User: The target is a nucleotidyltransferase from Armatimonadota, possibly a single domain of it: MHPDWIELLQLLRSHEVKFLVVGSTALAVHARPRYTEDIDLWLEKTEENVHRLCEALNEFGLSIEEAKLRPFWQEERQMVTLGSKPQRIDLLNFMAEDSFEDAWGRGVFAEFSGVEVKVIGMEDFIRAKRAAGRPKDLADLELMREVLGDLPG

The starting design is a 91-residue minibinder: SPELEAAQRKMRRLAKKLIKLRGEYRKVYALYKKAGGLDRRALKKELDRLKNQMYYIIMIQIFNLDVLPKEEQKEVKKLHKGVAQDVQASQ

Co-folded model of the target and the binder:
Amino acid sequence: MHPDWIELLQLLRSHEVKFLVVGSTALAVHARPRYTEDIDLWLEKTEENVHRLCEALNEFGLSIEEAKLRPFWQEERQMVTLGSKPQRIDLLNFMAEDSFEDAWGRGVFAEFSGVEVKVIGMEDFIRAKRAAGRPKDLADLELMREVLGDLPG
Amino acid sequence: SPELEAAQRKMRRLAKKLIKLRGEYRKVYALYKKAGGLDRRALKKELDRLKNQMYYIIMIQIFNLDVLPKEEQKEVKKLHKGVAQDVQASQ
């Protein structure tokens, strides 16, 4: 993982930003080196969380006015992209049609390069892949089906 | 390579943890089937917690199976299927 992204994750955690690591690439990085172009984070859609996000991003060096981030807690289906390929992080305020609070409860803490992060649970991961429906997402679901048979959820 | 060996060790530790969690799940489920009232509610929360932890390990292992030798991949897949069946049967 790029050192700047490790620093960003550390800052998100130290500012108590509430987020779930989503996407199959984050899971692949956890156990072995497989380079990925994207890391996806699902953030709680509240004013307080976006305020903390803004503080973390500005400590990181982005110089963002909080007013420009207001849509992230006031609007549906917002995405903010940081960086560019091959080293990109996507921040989302939504995932499928799921409740963030419910998904948070099914999430599990894991360590990424010395940073403790909460990772989306399998049932929510499957729902997210089904909703997105891109060829890559369907391939991930097929891989899980080949191992598990009938998928939960 | 040292990176591959480290990944294999992580996958093997996760498999051992999954086996332990599966045993705990079965014990809690046996108690849950006989329980009522507040005890049943507390045991259901424990089943959900164990399920979430087992599912997390399975998810990591599925996307990293190829670091293991083929015979070990077969063993891990069998374990994953068994855990999923246990959880489905208890739902």

How does it sit on the target?

Reply: Every structure and effect here is a prediction, with no measurement behind it. The binder docks mainly through helix 2, whose Y55, Y56, I58, M59, I60, I62 and F63 cover a largely hydrophobic target surface that includes L27, M122, F125, L143, M144, V147 and L148. Binder K51 and D66 form salt bridges with target E123 and R32, and binder N64 hydrogen-bonds to the backbone of target L27. From helix 3, K77 and H80 rest against target V147.

User: Suppose someone swapped in K51->N. Would that be an upgrade for binding?

Reply: No, a predicted downgrade. Asparagine is short and uncharged, so the helix 2 salt bridge to target E123 disappears with no lasting contact in its place. Nearby, binder Y55 slips off target E123 and P152. New packing elsewhere apparently cannot compensate, and K51 stays.

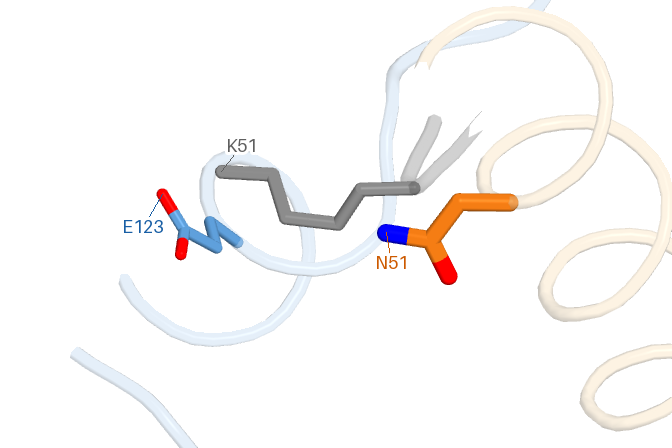
K51->N beside target E123, with the old side chain gray, the new one orange and target residues blue. The close-ups each come from a single predicted structure, whose polar contacts are dashed; the text counts only contacts that most of the models share.

User: Suppose M59->D were introduced into the binder. What would happen to its binding?

Reply: It would probably weaken a great deal. Binder M59 nestles among target L27, M122 and F125, whereas the mutant cannot be placed reliably on the target. Burying a short, charged side chain among greasy ones is the likely problem.

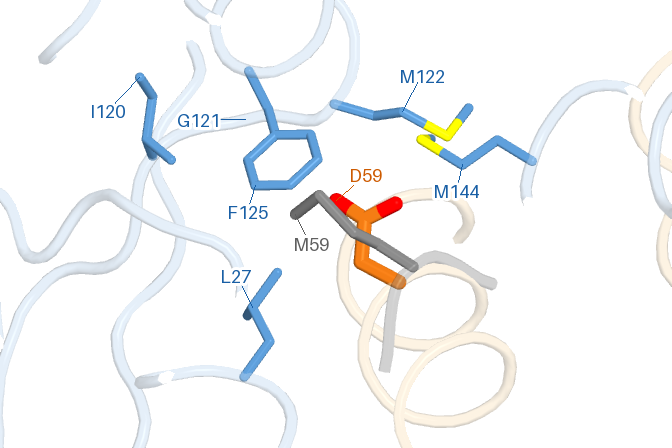
M59->D laid onto the earlier design's pose, with target L27, M122, F125 and M144.

User: Is Y55->W harmful or helpful?

Reply: Neither, the predictions suggest. Tryptophan keeps the tyrosine's packing against target M122 and P152 but gives up E123. The larger ring seems to buy nothing, so Y55 stays.

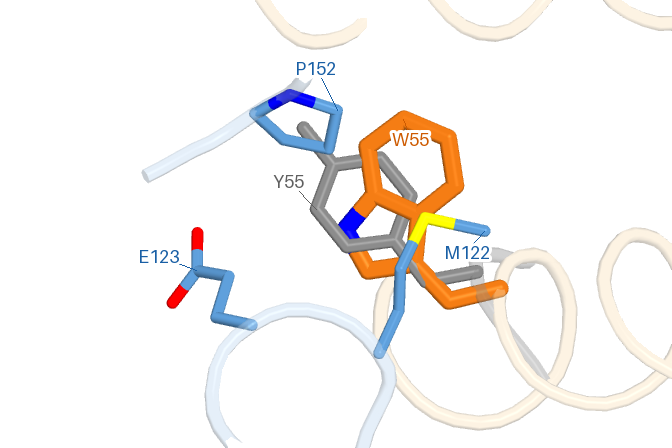
Y55->W with target M122, E123 and P152.

User: Is K10->G likely to strengthen binding?

Reply: No, it is predicted to be neutral. This helix 1 lysine only grazes target H30, and glycine makes no lasting contact, so there is presumably little to lose. The swap is not kept.

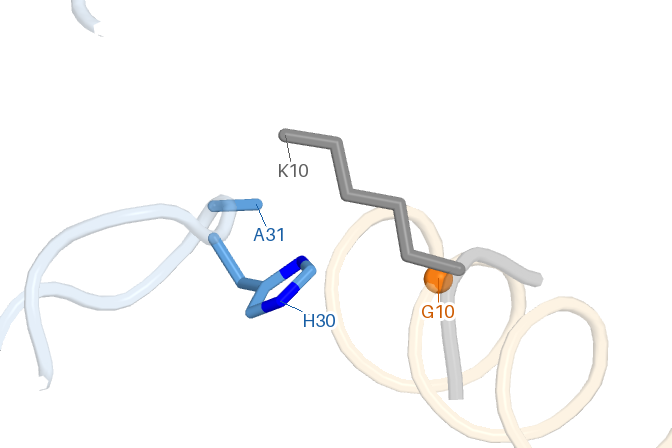
K10->G near target H30 and A31.

User: Does the Y55->F mutant enhance binding to the target?

Reply: No, predicted binding is essentially unaltered. Like tryptophan, phenylalanine lies against target M122 and P152 and lets go of E123. The tyrosine hydroxyl therefore looks dispensable, though the parent sequence keeps it.

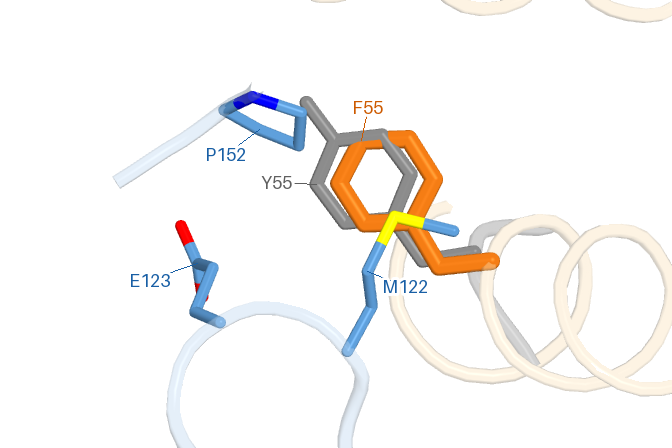
Y55->F with target M122, E123 and P152.

User: What is your verdict on N52->Y/I62->V: a help, a hindrance, or neither?

Reply: Neither, by prediction. Binder Y52 leans on target R106 as the asparagine does. The shorter V62 still meets target L143, M144 and V147 but falls short of L148. Both helix 2 swaps could be harmless, or they could offset each other. Neither is kept.

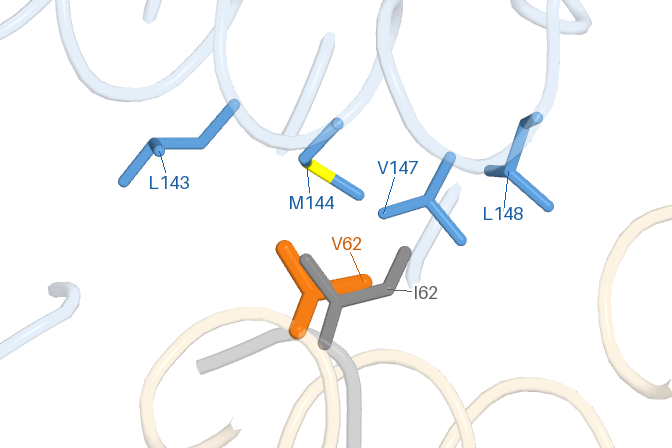
I62->V with target L143, M144, V147 and L148.

User: Would A84->V be an upgrade?

Reply: Yes, a predicted upgrade. On helix 3, alanine just brushes target L148, while valine brushes M122 as well. Binder K10 and M11 also settle against target A31, and binder I60 against target L27. Extra hydrophobic bulk may help seat the helices, although valine's own contacts are light. V84 joins the parent sequence.

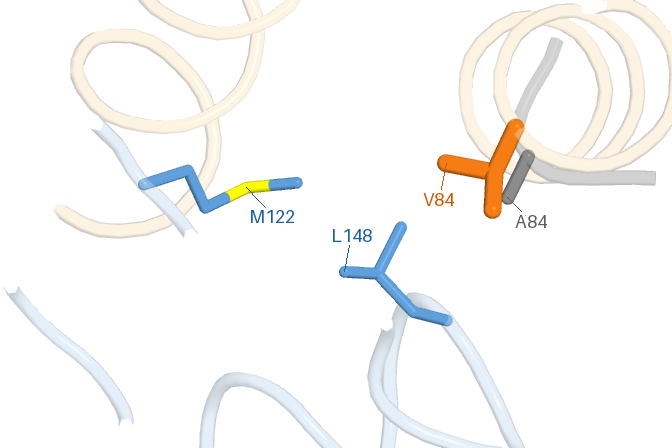
A84->V with target M122 and L148.

User: Suppose H80->A were introduced. What would happen to binding?

Reply: It is predicted to improve. The histidine presses on target V147, whereas alanine only skims V147 and L148. Yet binder V84, a turn further along, now packs properly against target L148, even as binder M11 leaves target A31. Removing a bulky, polar ring may let helix 3 fit the hydrophobic surface better. A80 is carried forward.

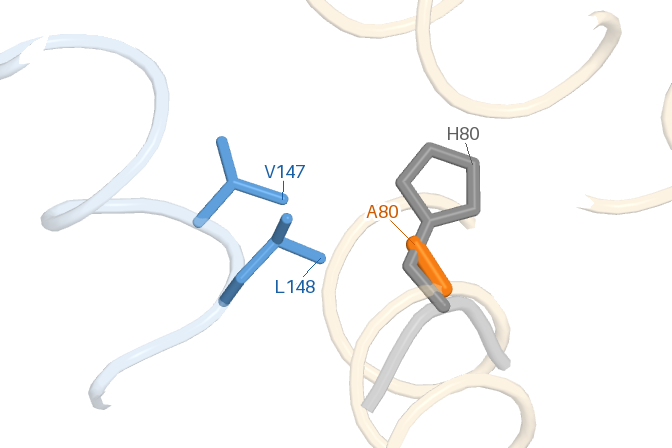
H80->A with target V147 and L148.

User: Is D86->E harmful or helpful?

Reply: Neither, going by the prediction. The swap preserves the charge, and neither side chain holds a contact from this spot on helix 3. Binder Q88 gains packing on target P152 without evident benefit. D86 stays.

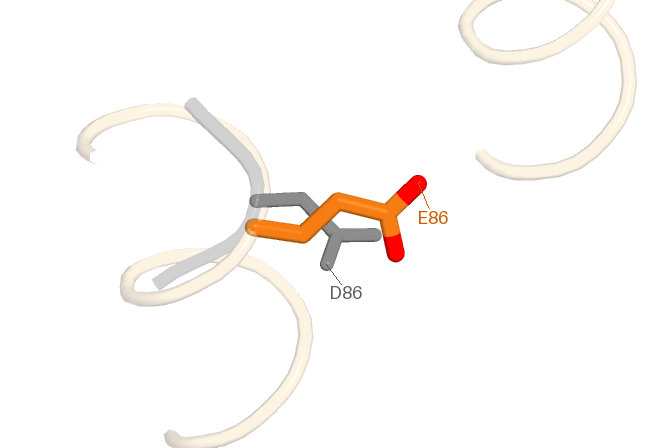
D86->E, with no target residue close enough to be drawn.

User: Is Q53->E likely to strengthen binding?

Reply: No, it is expected to be neutral. On helix 2, either side chain only grazes target V108, so the added charge has no evident partner. Q53 stays.

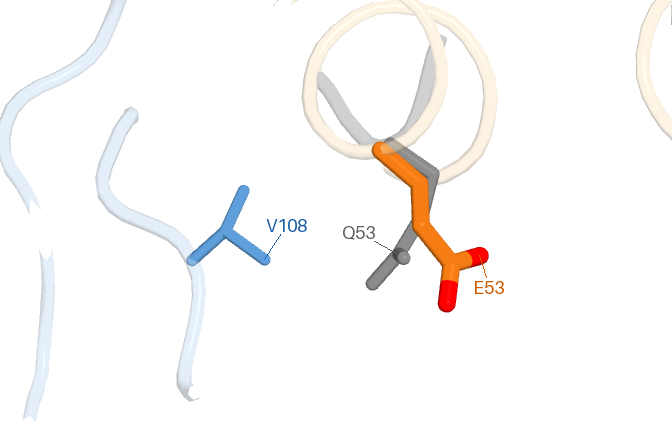
Q53->E near target V108.

User: Does the V84->F mutant enhance binding?

Reply: No, computed binding is about the same. Valine here sits against target L148 and P152, and phenylalanine extends that to M122. Binder I58 gains target L148, but binder Y55 loses target P152, so the changes may balance out. The parent sequence keeps V84.

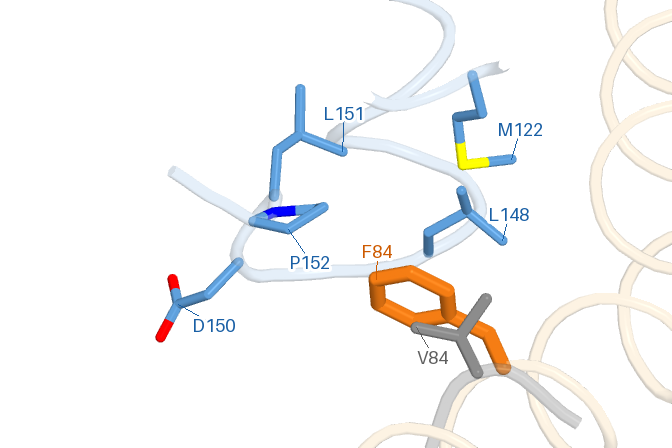
V84->F with target M122, L148 and P152.

User: And Q88->E: a help, a hindrance, or neither?

Reply: Neither, really, as modelled. Near the end of helix 3, glutamine brushes target L151 and P152, while glutamate rests more firmly on P152. Proline offers no charge to pair with, which may be why nothing is gained. Q88 stays.

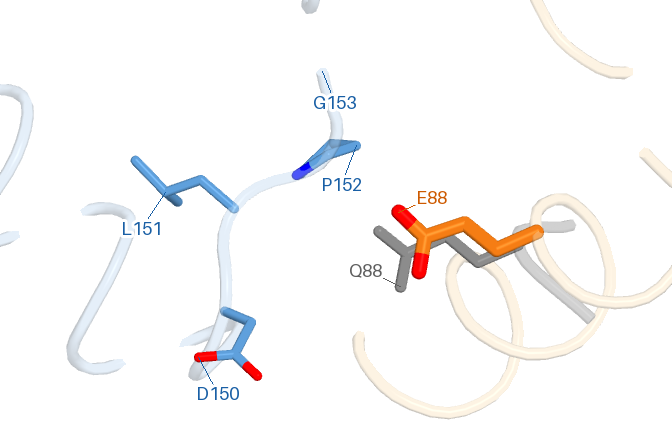
Q88->E with target D150, L151 and P152.

User: Suppose someone swapped in D48->N. Is that an upgrade?

Reply: No, more of a wash in the prediction. Neither residue keeps in contact with the target from this part of helix 2, so the charge seems immaterial. D48 stays.

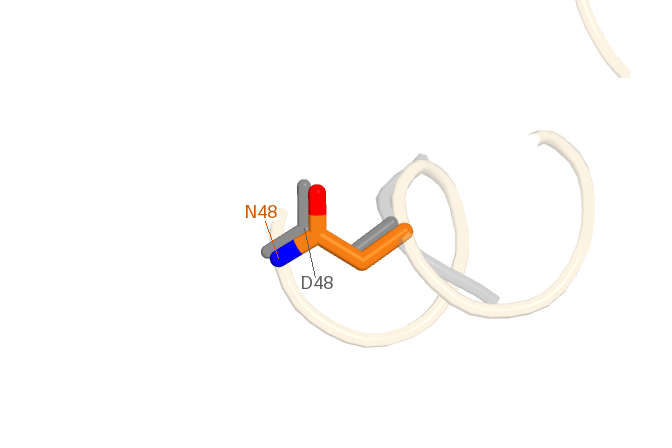
D48->N, with no target residue close enough to be drawn.

User: What would I58->F do to binding?

Reply: It would probably weaken it. In the parent sequence, this helix 2 isoleucine lies against target M122. Phenylalanine reaches L148 too, but binder V84 loses target P152. The ring may crowd a patch that helices 2 and 3 share. I58 stays.

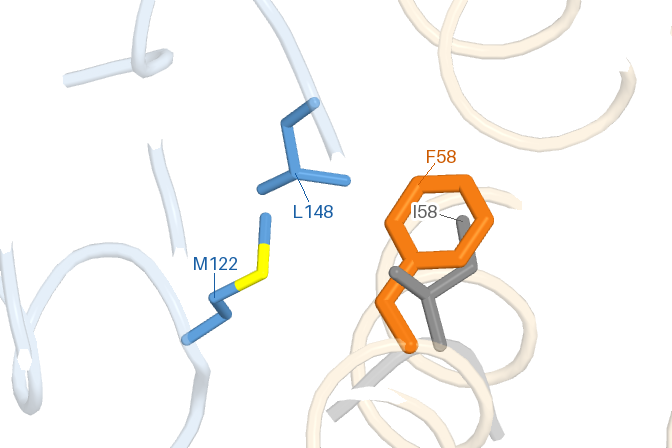
I58->F with target M122 and L148.

User: Is Q61->L/V84->F harmful or helpful?

Reply: Helpful, the prediction says. Binder F84 again adds target M122 to L148 and P152, while position 61 on helix 2 has no lasting target contact before or after. Helix 1 engages more, with A7 and M11 on target A31 and K10 on target H30, though a few helix 2 contacts lapse.

Because V84->F alone is neutral on the same parent sequence, the gain appears to need L61, by itself or together with F84. Leucine might steady the binder's own fold, but its contacts do not settle that. Both swaps are carried forward.

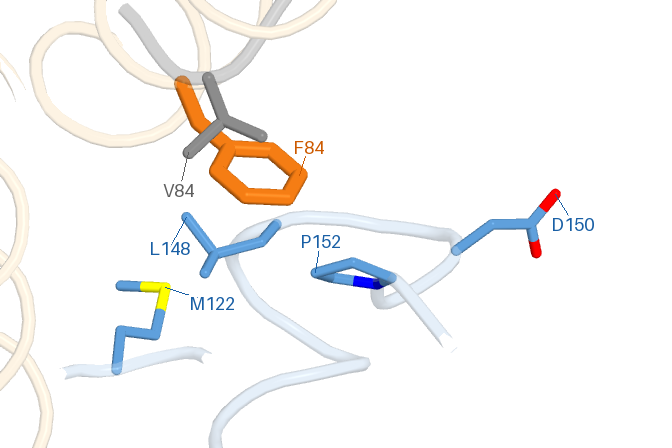
V84->F in the double mutant, with target M122, L148 and P152.

User: Is L65->A/F84->L likely to strengthen binding?

Reply: No, it is probably neutral. Binder L84 holds target L148 and P152 but drops M122, and A65 on helix 2 gives up a faint touch on target V147. Binder K10 also loses its hydrogen bond to the backbone of target H30. These losses seem tolerable, but the pair is not kept.

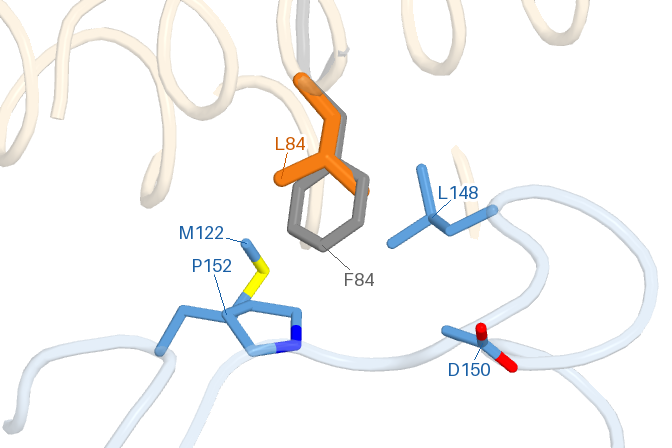
F84->L with target M122, L148 and P152.

User: Does the M59->T mutant enhance binding?

Reply: No, it reduces predicted binding. Methionine spans target L27, M122, F125 and M144, while threonine reaches only L27. Binder A7 and M11 also come off target A31. Together with the aspartate mutant, this suggests that the pocket needs a long, nonpolar side chain, and that adding a charge costs still more. M59 stays.

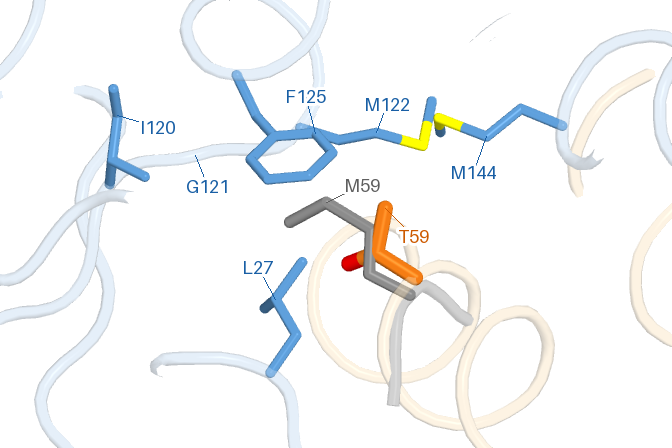
M59->T with target L27, M122, F125 and M144.

User: Which design comes out best, and what does this target want from a binder?

Reply: The best carries Q61->L/H80->A/A84->F. It is predicted to bind far better than the starting design, with a confidently modelled interface: SPELEAAQRKMRRLAKKLIKLRGEYRKVYALYKKAGGLDRRALKKELDRLKNQMYYIIMILIFNLDVLPKEEQKEVKKLAKGVFQDVQASQ

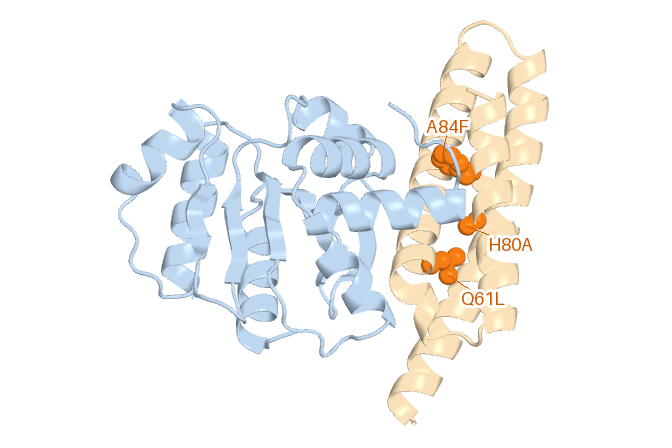
The whole final complex, with the target pale blue, the binder pale orange and side chains that differ from the start as orange spheres.

The predictions favor a hydrophobic face on helix 2. Its anchor is a long, nonpolar residue at 59, reaching target L27, M122, F125 and M144. Beside it, binder I62 and F63 cover target L143 and M144, and Y56 lies across target H30, V108, A110 and V119, though positions 56 and 63 are never varied. Position 58 prefers isoleucine to phenylalanine, while 55 accepts tyrosine, phenylalanine or tryptophan.

Around the rim, they favor a positive side chain at binder position 51, facing target E123. The best design also pairs binder D66 with target R32 and binder E3 with target R34, and hydrogen-bonds binder N64 and K10 to the backbone of target L27 and H30, respectively.

On helix 3, the predictions favor a small residue at 80 and a hydrophobic one larger than alanine at 84, facing target L148 and P152. Leucine at 61 is favored alongside F84, despite making no lasting target contact. The swaps tried at peripheral positions 48, 53, 86 and 88 offer little. What to avoid is a short polar or charged residue at 59, a bulky ring at 58, histidine at 80, and losing the salt bridge from 51.